Side chains at the interface of a minibinder and a YlxR domain protein

We start with a 66-residue minibinder that lays its first helix against a bacterial YlxR domain-containing protein. Every structure and binding effect we discuss is a computed prediction, not a laboratory measurement.

Here is the target: MMPDPEAEFDPPGDEDEETGPNRRCIVTGTVRPKAELLRFVIAPDDSVVPDPNHRLPGRGIWLSAGRDVVNTAVAKRFFSRAARRPVTVPDDLAGRIETMLVRRCLDGLGLARRAGRAVCGFEKVCAEVRSGRAALILAARDASRDGREKVRALAAGHGGAGTIPVIELFDGTELGSVFGRDTAVHVCLSPGKLASRLVGESALLAGFRQGD

And here is the starting binder: MSRRRFAGLPRKERRKARRLDTLLRWAVLILKEAAKNGILSRADRKKVVSRLEAVRRGMRRELEKE

On that helix, binder Trp26 sits among the target's Val41, Ala43, Pro44, Leu56 and Pro57, and hydrogen-bonds to the Pro57 backbone. Binder Thr22, Arg25 and Leu29 also rest against target Pro57, while binder Leu23 meets target Pro44. Earlier in the helix, binder Arg15 forms a salt bridge with target Asp10. Each candidate is made by editing the best binder so far, which we call the baseline.

1. We begin with arginine 19 to methionine and arginine 25 to phenylalanine, and predicted binding gets far worse. In the baseline, binder Arg19 grazes target Pro11 and binder Arg25 leans on target Pro57. The candidate cannot be placed reliably, so we have no new contacts to inspect. Losing two positive charges near the target's acidic N-terminal stretch may hurt, but we cannot divide the blame between the edits. We keep neither.

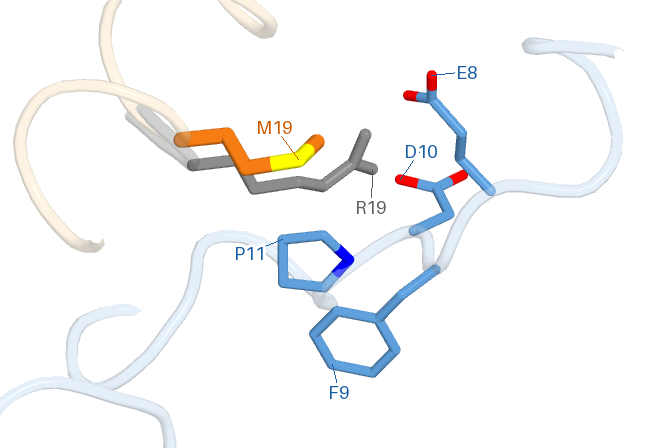
Arginine 19 to methionine is overlaid on the earlier pose near target Asp10 and Pro11, with the old side chain gray, the new one orange and target residues blue. Each close-up shows one of several predicted models, with close polar atoms joined by dashes; the discussion ignores those that don't recur across predictions.

2. After arginine 15 to glutamate and leucine 40 to methionine, predicted affinity stands far below that of the baseline. Binder Arg15 pairs with target Asp10 beforehand, whereas binder Leu40, in a loop, has no regular partner. No dependable pose emerges afterward. Glutamate could turn that attraction into repulsion, although this pair does not isolate the effect. Both edits are dropped.

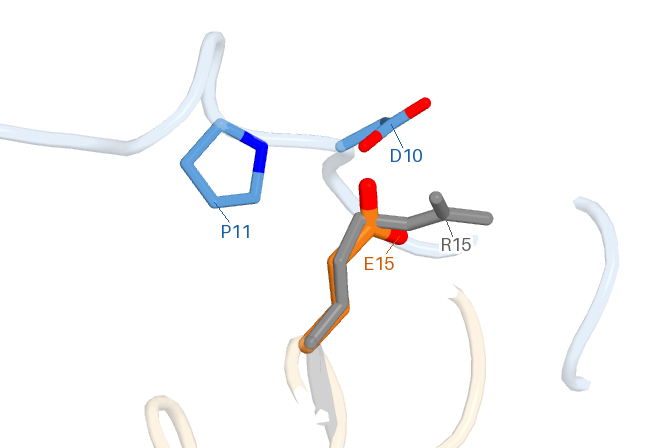
Arginine 15 to glutamate is overlaid on the earlier pose, beside target Asp10 and Pro11.

3. In silico, arginine 3 to glutamine with lysine 12 to glutamine should lower affinity for the target. Neither binder Arg3, in a loop, nor Lys12, in the first helix, holds a lasting contact, and the candidate's placement is uncertain. The contacts do not explain this loss, though reduced positive charge might contribute. We stay with the starting design.

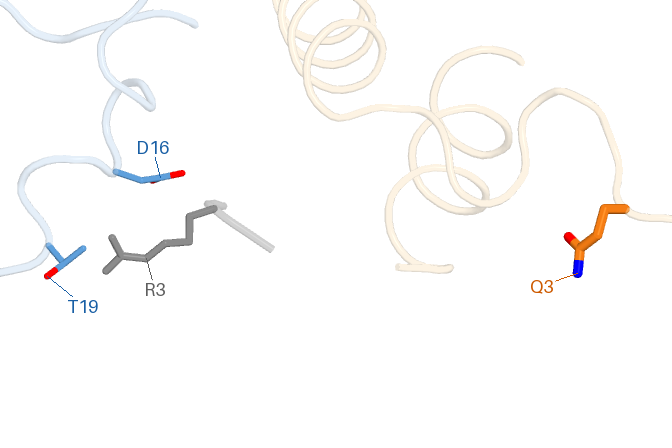
Arginine 3 to glutamine appears on the earlier pose with target Asp16 and Thr19.

4. With lysine 16 to tryptophan and leucine 29 to tyrosine, the modelled complex seems about as tightly bound as before. Binder position 16, previously unengaged, now brushes target Pro5, and binder position 29 trades target Pro57 for Val49 and Leu56. As the pose shifts, binder Arg25 gains a hydrogen bond to the target's Arg55 backbone, and binder Trp26 reaches target Ile42 and Val49. But Trp26 loses its hydrogen bond to target Pro57, and binder Leu23 leaves target Pro44. Gains and losses plausibly cancel, and the baseline is unchanged.

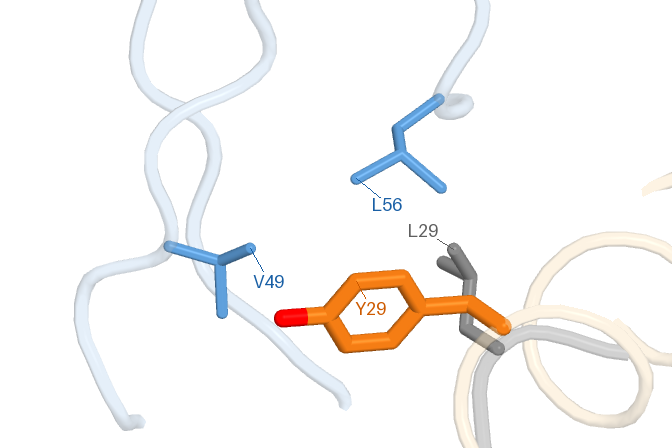
Leucine 29 to tyrosine is shown by target Val49 and Leu56, with the old binder laid onto the new pose.

5. Now, when it comes to tryptophan 26 to tyrosine, predicted binding gets far worse. This is a single edit, so we can assign the loss. Binder Trp26 spans a largely nonpolar patch, from Val41 and Ala43 on a target strand to Leu56 and Pro57 on a target loop. With tyrosine, no convincing pose is found. Tyrosine is aromatic and can donate a hydrogen bond, but its smaller ring and differently placed donor probably cannot cover the patch and reach the backbone together. Tryptophan stays.

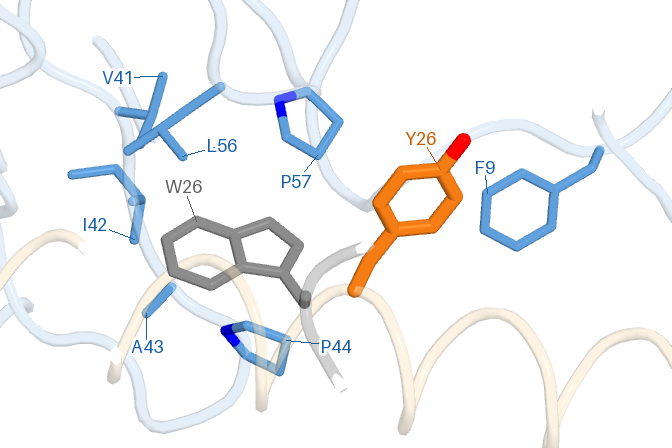
Tryptophan 26 to tyrosine is drawn with target residues including Val41, Ala43, Pro44, Leu56 and Pro57.

6. Computed affinity after threonine 22 to asparagine and leucine 29 to valine stands above that of the baseline. Binder Asn22 keeps the contact with target Pro57 and adds a hydrogen bond to the backbone of target Asp14, a job that suits its amide. The smaller binder Val29 settles on target Leu56, where leucine had met Pro57. Elsewhere, binder Arg5 gains a salt bridge with target Glu15. Either edit or both could be responsible, and both enter the new baseline.

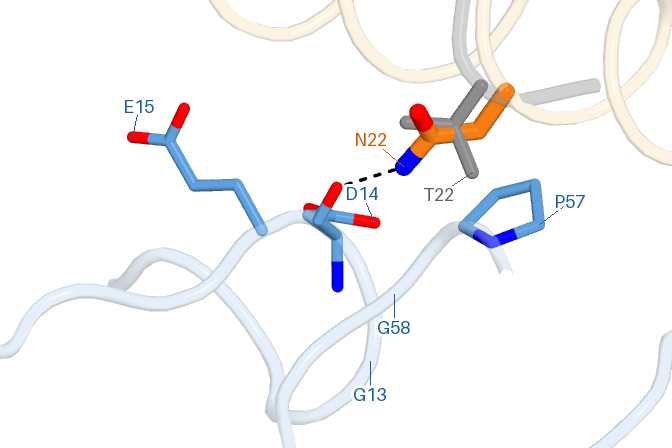
Threonine 22 to asparagine is shown near target Asp14, Glu15 and Pro57.

7. In silico, arginine 11 to lysine with tryptophan 26 to glycine should sharply lower affinity. Binder Arg11 has no stable contact, and lysine preserves its charge. Glycine, however, removes the whole side chain that covers the target's nonpolar patch, and it tends to destabilize helices. The candidate has no trustworthy pose. Given the tyrosine result, position 26 is the likelier cause. We discard both edits.

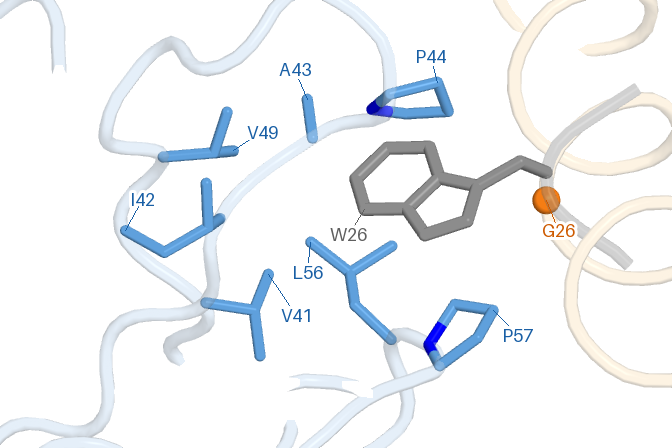
Tryptophan 26 to glycine is overlaid on the earlier pose among target Val41, Pro44, Val49, Leu56 and Pro57.

8. With arginine 25 to glutamate, the predicted complex seems more loosely bound. Binder Glu25 still lies against target Pro57, as the arginine does, but the pose moves. Binder Arg5 loses its salt bridge to target Glu15, and binder Asn22 its hydrogen bond to target Asp14. Reversing the charge may make the helix a poorer neighbour for that acidic loop. Notice that an edit can keep its own contact while disturbing others. We retain arginine.

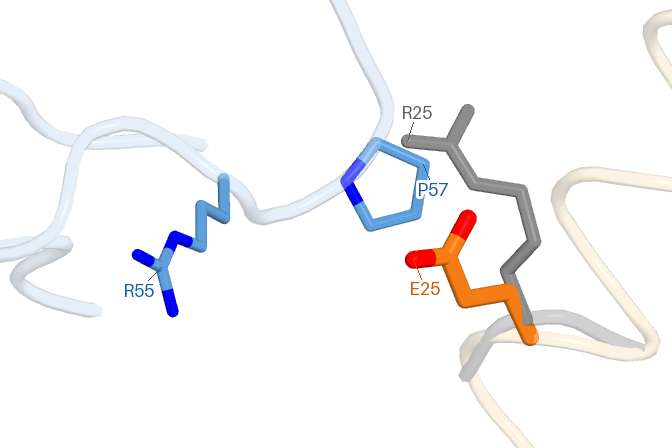
Arginine 25 to glutamate is drawn beside target Arg55 and Pro57.

9. When it comes to tryptophan 26 to phenylalanine with valine 29 to isoleucine, modelled binding gets much worse. We can no longer say with confidence where the binder sits. Phenylalanine offers less surface than binder Trp26 and has no side-chain donor for the target's Pro57 backbone. Isoleucine adds just one carbon where binder Val29 meets target Leu56. The earlier edits at position 26 point suspicion there, without clearing isoleucine. Neither is carried forward.

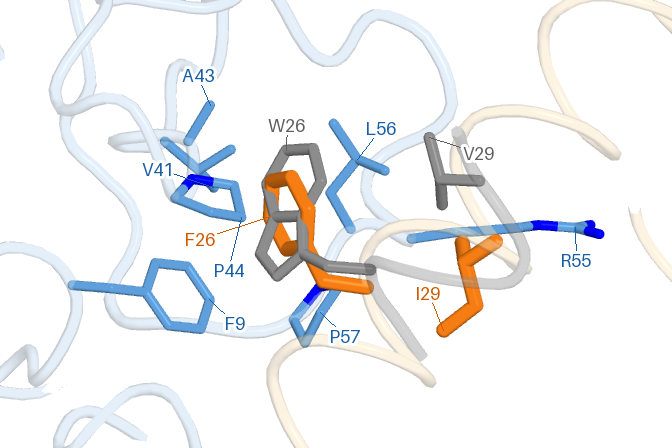
Tryptophan 26 to phenylalanine and valine 29 to isoleucine appear with target Val41, Pro44, Leu56 and Pro57.

10. Expected affinity after lysine 12 to methionine and arginine 19 to tyrosine falls below that of the baseline. Binder position 12 stays unengaged. Where binder Arg19 only skims target Pro11 and Asp14, Tyr19 lies against target Phe9 and Pro11, and in the shifted pose binder Arg15 hydrogen-bonds to the Pro11 backbone. These added contacts do not account for a loss. Giving up two positive charges may outweigh them, but that is an inference. The baseline holds.

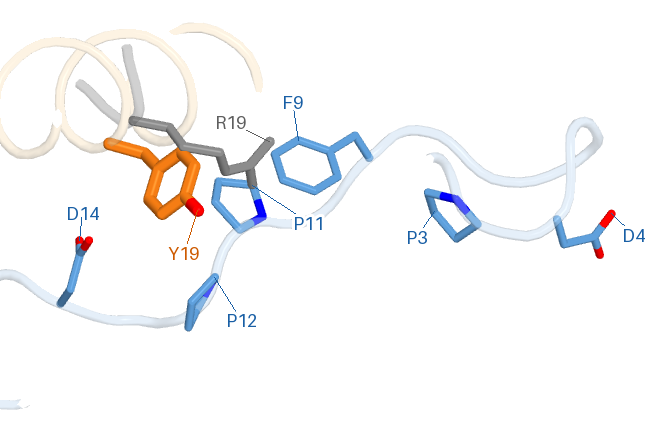
Arginine 19 to tyrosine is shown with target Phe9, Pro11 and Asp14.

11. In silico, leucine 40 to lysine should raise affinity for the target. Neither side chain at this binder loop position makes a persistent target contact. Yet the pose changes and the second helix joins the interface: binder Ala54 meets target Pro44 and Asp45, and binder Val55 also meets Pro44. The benefit therefore looks indirect, perhaps through added positive charge or a loop that positions the helices differently. Lys40 joins the baseline.

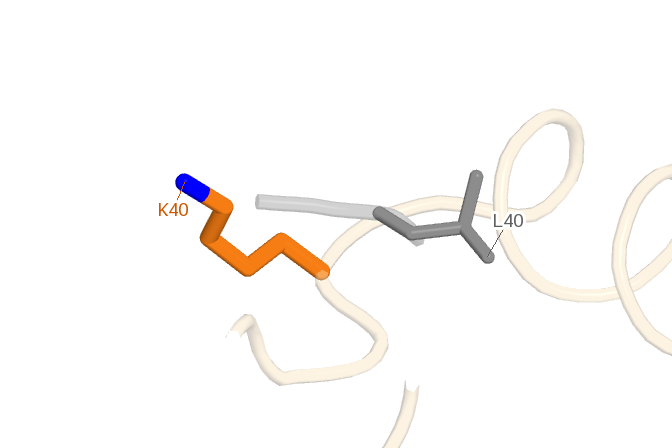
Leucine 40 to lysine is shown with the old binder laid onto the new pose and no target residue near enough to draw.

12. With lysine 12 to arginine and arginine 18 to isoleucine, the computed complex seems more tightly bound. Binder position 12 keeps its charge and still lacks a partner. Binder Ile18 lightly touches target Glu15 and Asp16, where Arg18 had no lasting contact, and the pose adjusts. Such faint contact between a nonpolar side chain and acidic residues explains little. Since a positive charge is lost here, charge alone cannot be our rule. This candidate becomes the baseline.

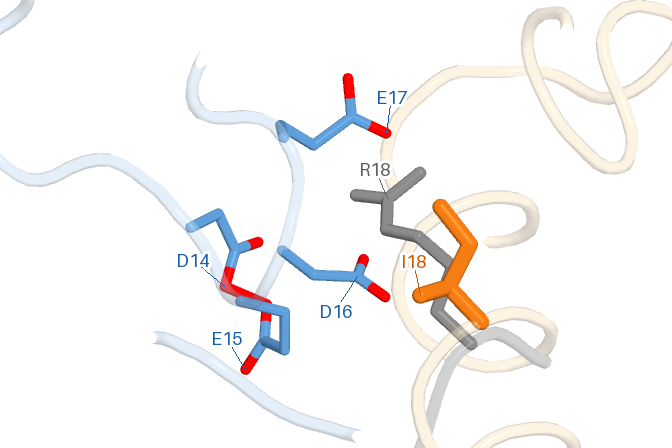
Arginine 18 to isoleucine is drawn alongside target Asp14, Glu15, Asp16 and Glu17.

13. Now take asparagine 22 to alanine with valine 29 to glutamate: predicted binding gets worse. In this baseline, binder Asn22 rests on target Pro57 without its earlier hydrogen bond, and Ala22 merely brushes target Glu15 and Pro57. Binder Glu29 keeps valine's contact with target Leu56 and adds a salt bridge to target Arg55 as the pose shifts. Thinner packing at position 22, or a charge beside a nonpolar leucine, may cost more than that bridge returns. We set both edits aside.

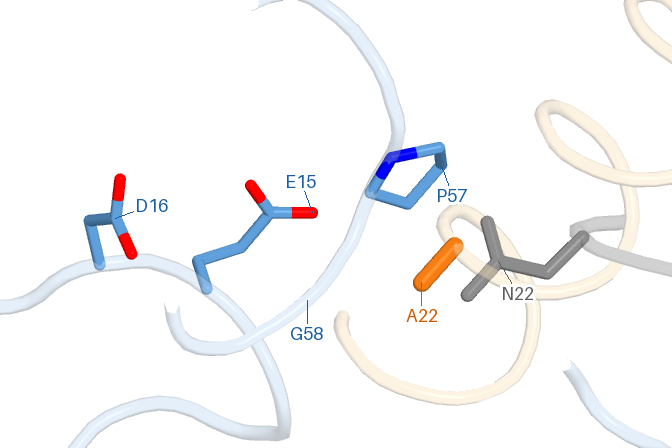
Asparagine 22 to alanine appears near target Glu15, Asp16, Pro57 and Gly58.

14. After arginine 14 to phenylalanine and arginine 15 to histidine, modelled affinity stands below that of the baseline. Neither binder arginine holds a regular contact at this stage, so the starting salt bridge from Arg15 is already gone. Binder Phe14 finds no partner, while His15 lies against target Pro11. The contacts leave the decline unexplained, though lost charge or an exposed aromatic ring could contribute. Both arginines remain.

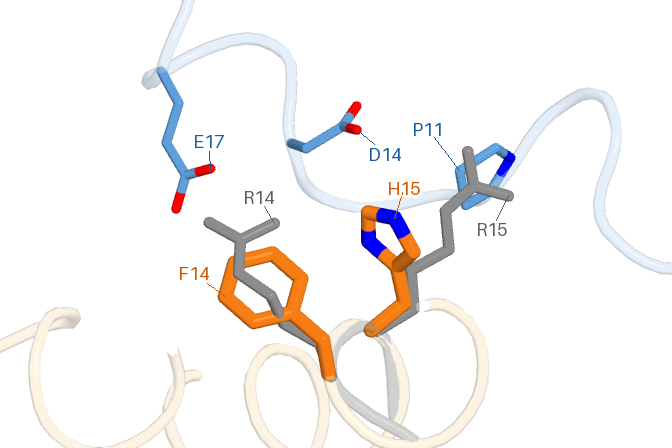
Arginine 15 to histidine and arginine 14 to phenylalanine are shown with target Pro11, Asp14 and Glu17, the old binder laid onto the new pose.

15. In silico, arginine 15 to glutamate on its own should leave affinity about where it is. The pose moves, but neither side chain consistently engages the target. Recall that this edit was part of a large predicted loss in candidate 2, when binder Arg15 had a salt bridge to target Asp10. Its cost may depend on that bridge, although the earlier candidate also changed position 40. We keep the baseline.

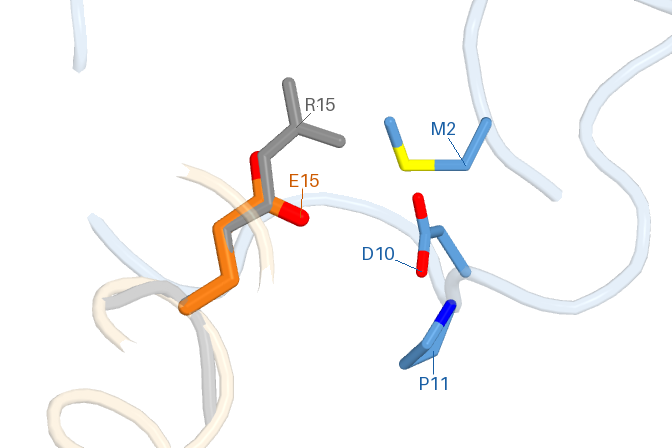
Arginine 15 to glutamate is shown with target Met2, Asp10 and Pro11, the old binder overlaid on the new pose.

16. With arginine 25 to isoleucine, the predicted complex seems more loosely bound. Binder Ile25 preserves the contact with target Pro57, but the pose shifts and binder Trp26 loses its hydrogen bond to that residue's backbone. Both an acidic and a nonpolar replacement have now fallen short here, which suggests that arginine's reach, charge or both help seat the helix. The edit is not kept.

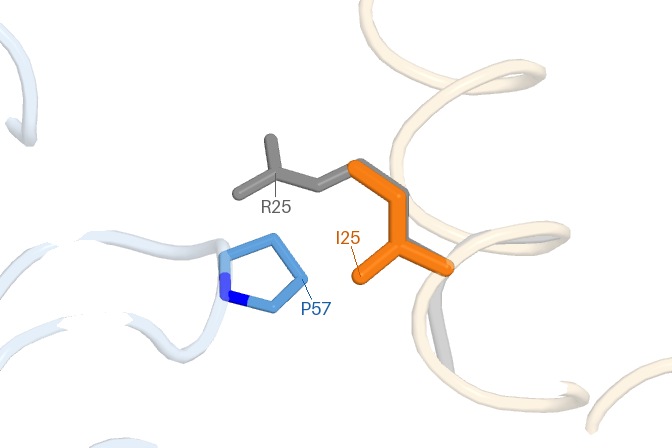
Arginine 25 to isoleucine is drawn beside target Pro57, with the old binder laid onto the new pose.

Our best design overall is candidate 12, which is predicted to bind far better than the start. It carries lysine 12 to arginine, arginine 18 to isoleucine, threonine 22 to asparagine, leucine 29 to valine and leucine 40 to lysine, and its interface is modelled with confidence.

Here is its sequence: MSRRRFAGLPRRERRKAIRLDNLLRWAVVILKEAAKNGIKSRADRKKVVSRLEAVRRGMRRELEKE

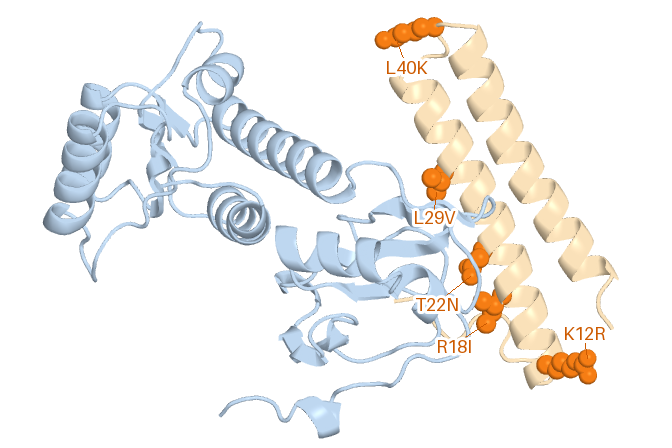
The whole final complex is shown with the target pale blue, the binder pale orange and side chains that differ from the start as orange spheres.

So what does this target want? Above all, the predictions favor tryptophan at binder position 26, covering target Val41, Ala43, Pro44, Val49, Leu56 and Pro57 and hydrogen-bonding to the Pro57 backbone. Beside it, they favor arginine at binder position 25. They also favor binder Asn22 against target Pro57 and a compact nonpolar Val29 against target Leu56, though these are supported only as a pair. Around target Pro44, the favored design places nonpolar side chains from both helices, Leu23, Ala54 and Val55, with the second helix arriving once binder loop position 40 is lysine.

The predictions argue against smaller residues at binder position 26, even aromatic ones, against glutamate or isoleucine at 25, and against combining alanine at 22 with glutamate at 29. They also counsel care with charge, since every candidate that replaces two basic residues with neutral ones is predicted to bind worse. And they favor judging an edit by the whole interface, because a new salt bridge or aromatic contact can still come with weaker predicted binding.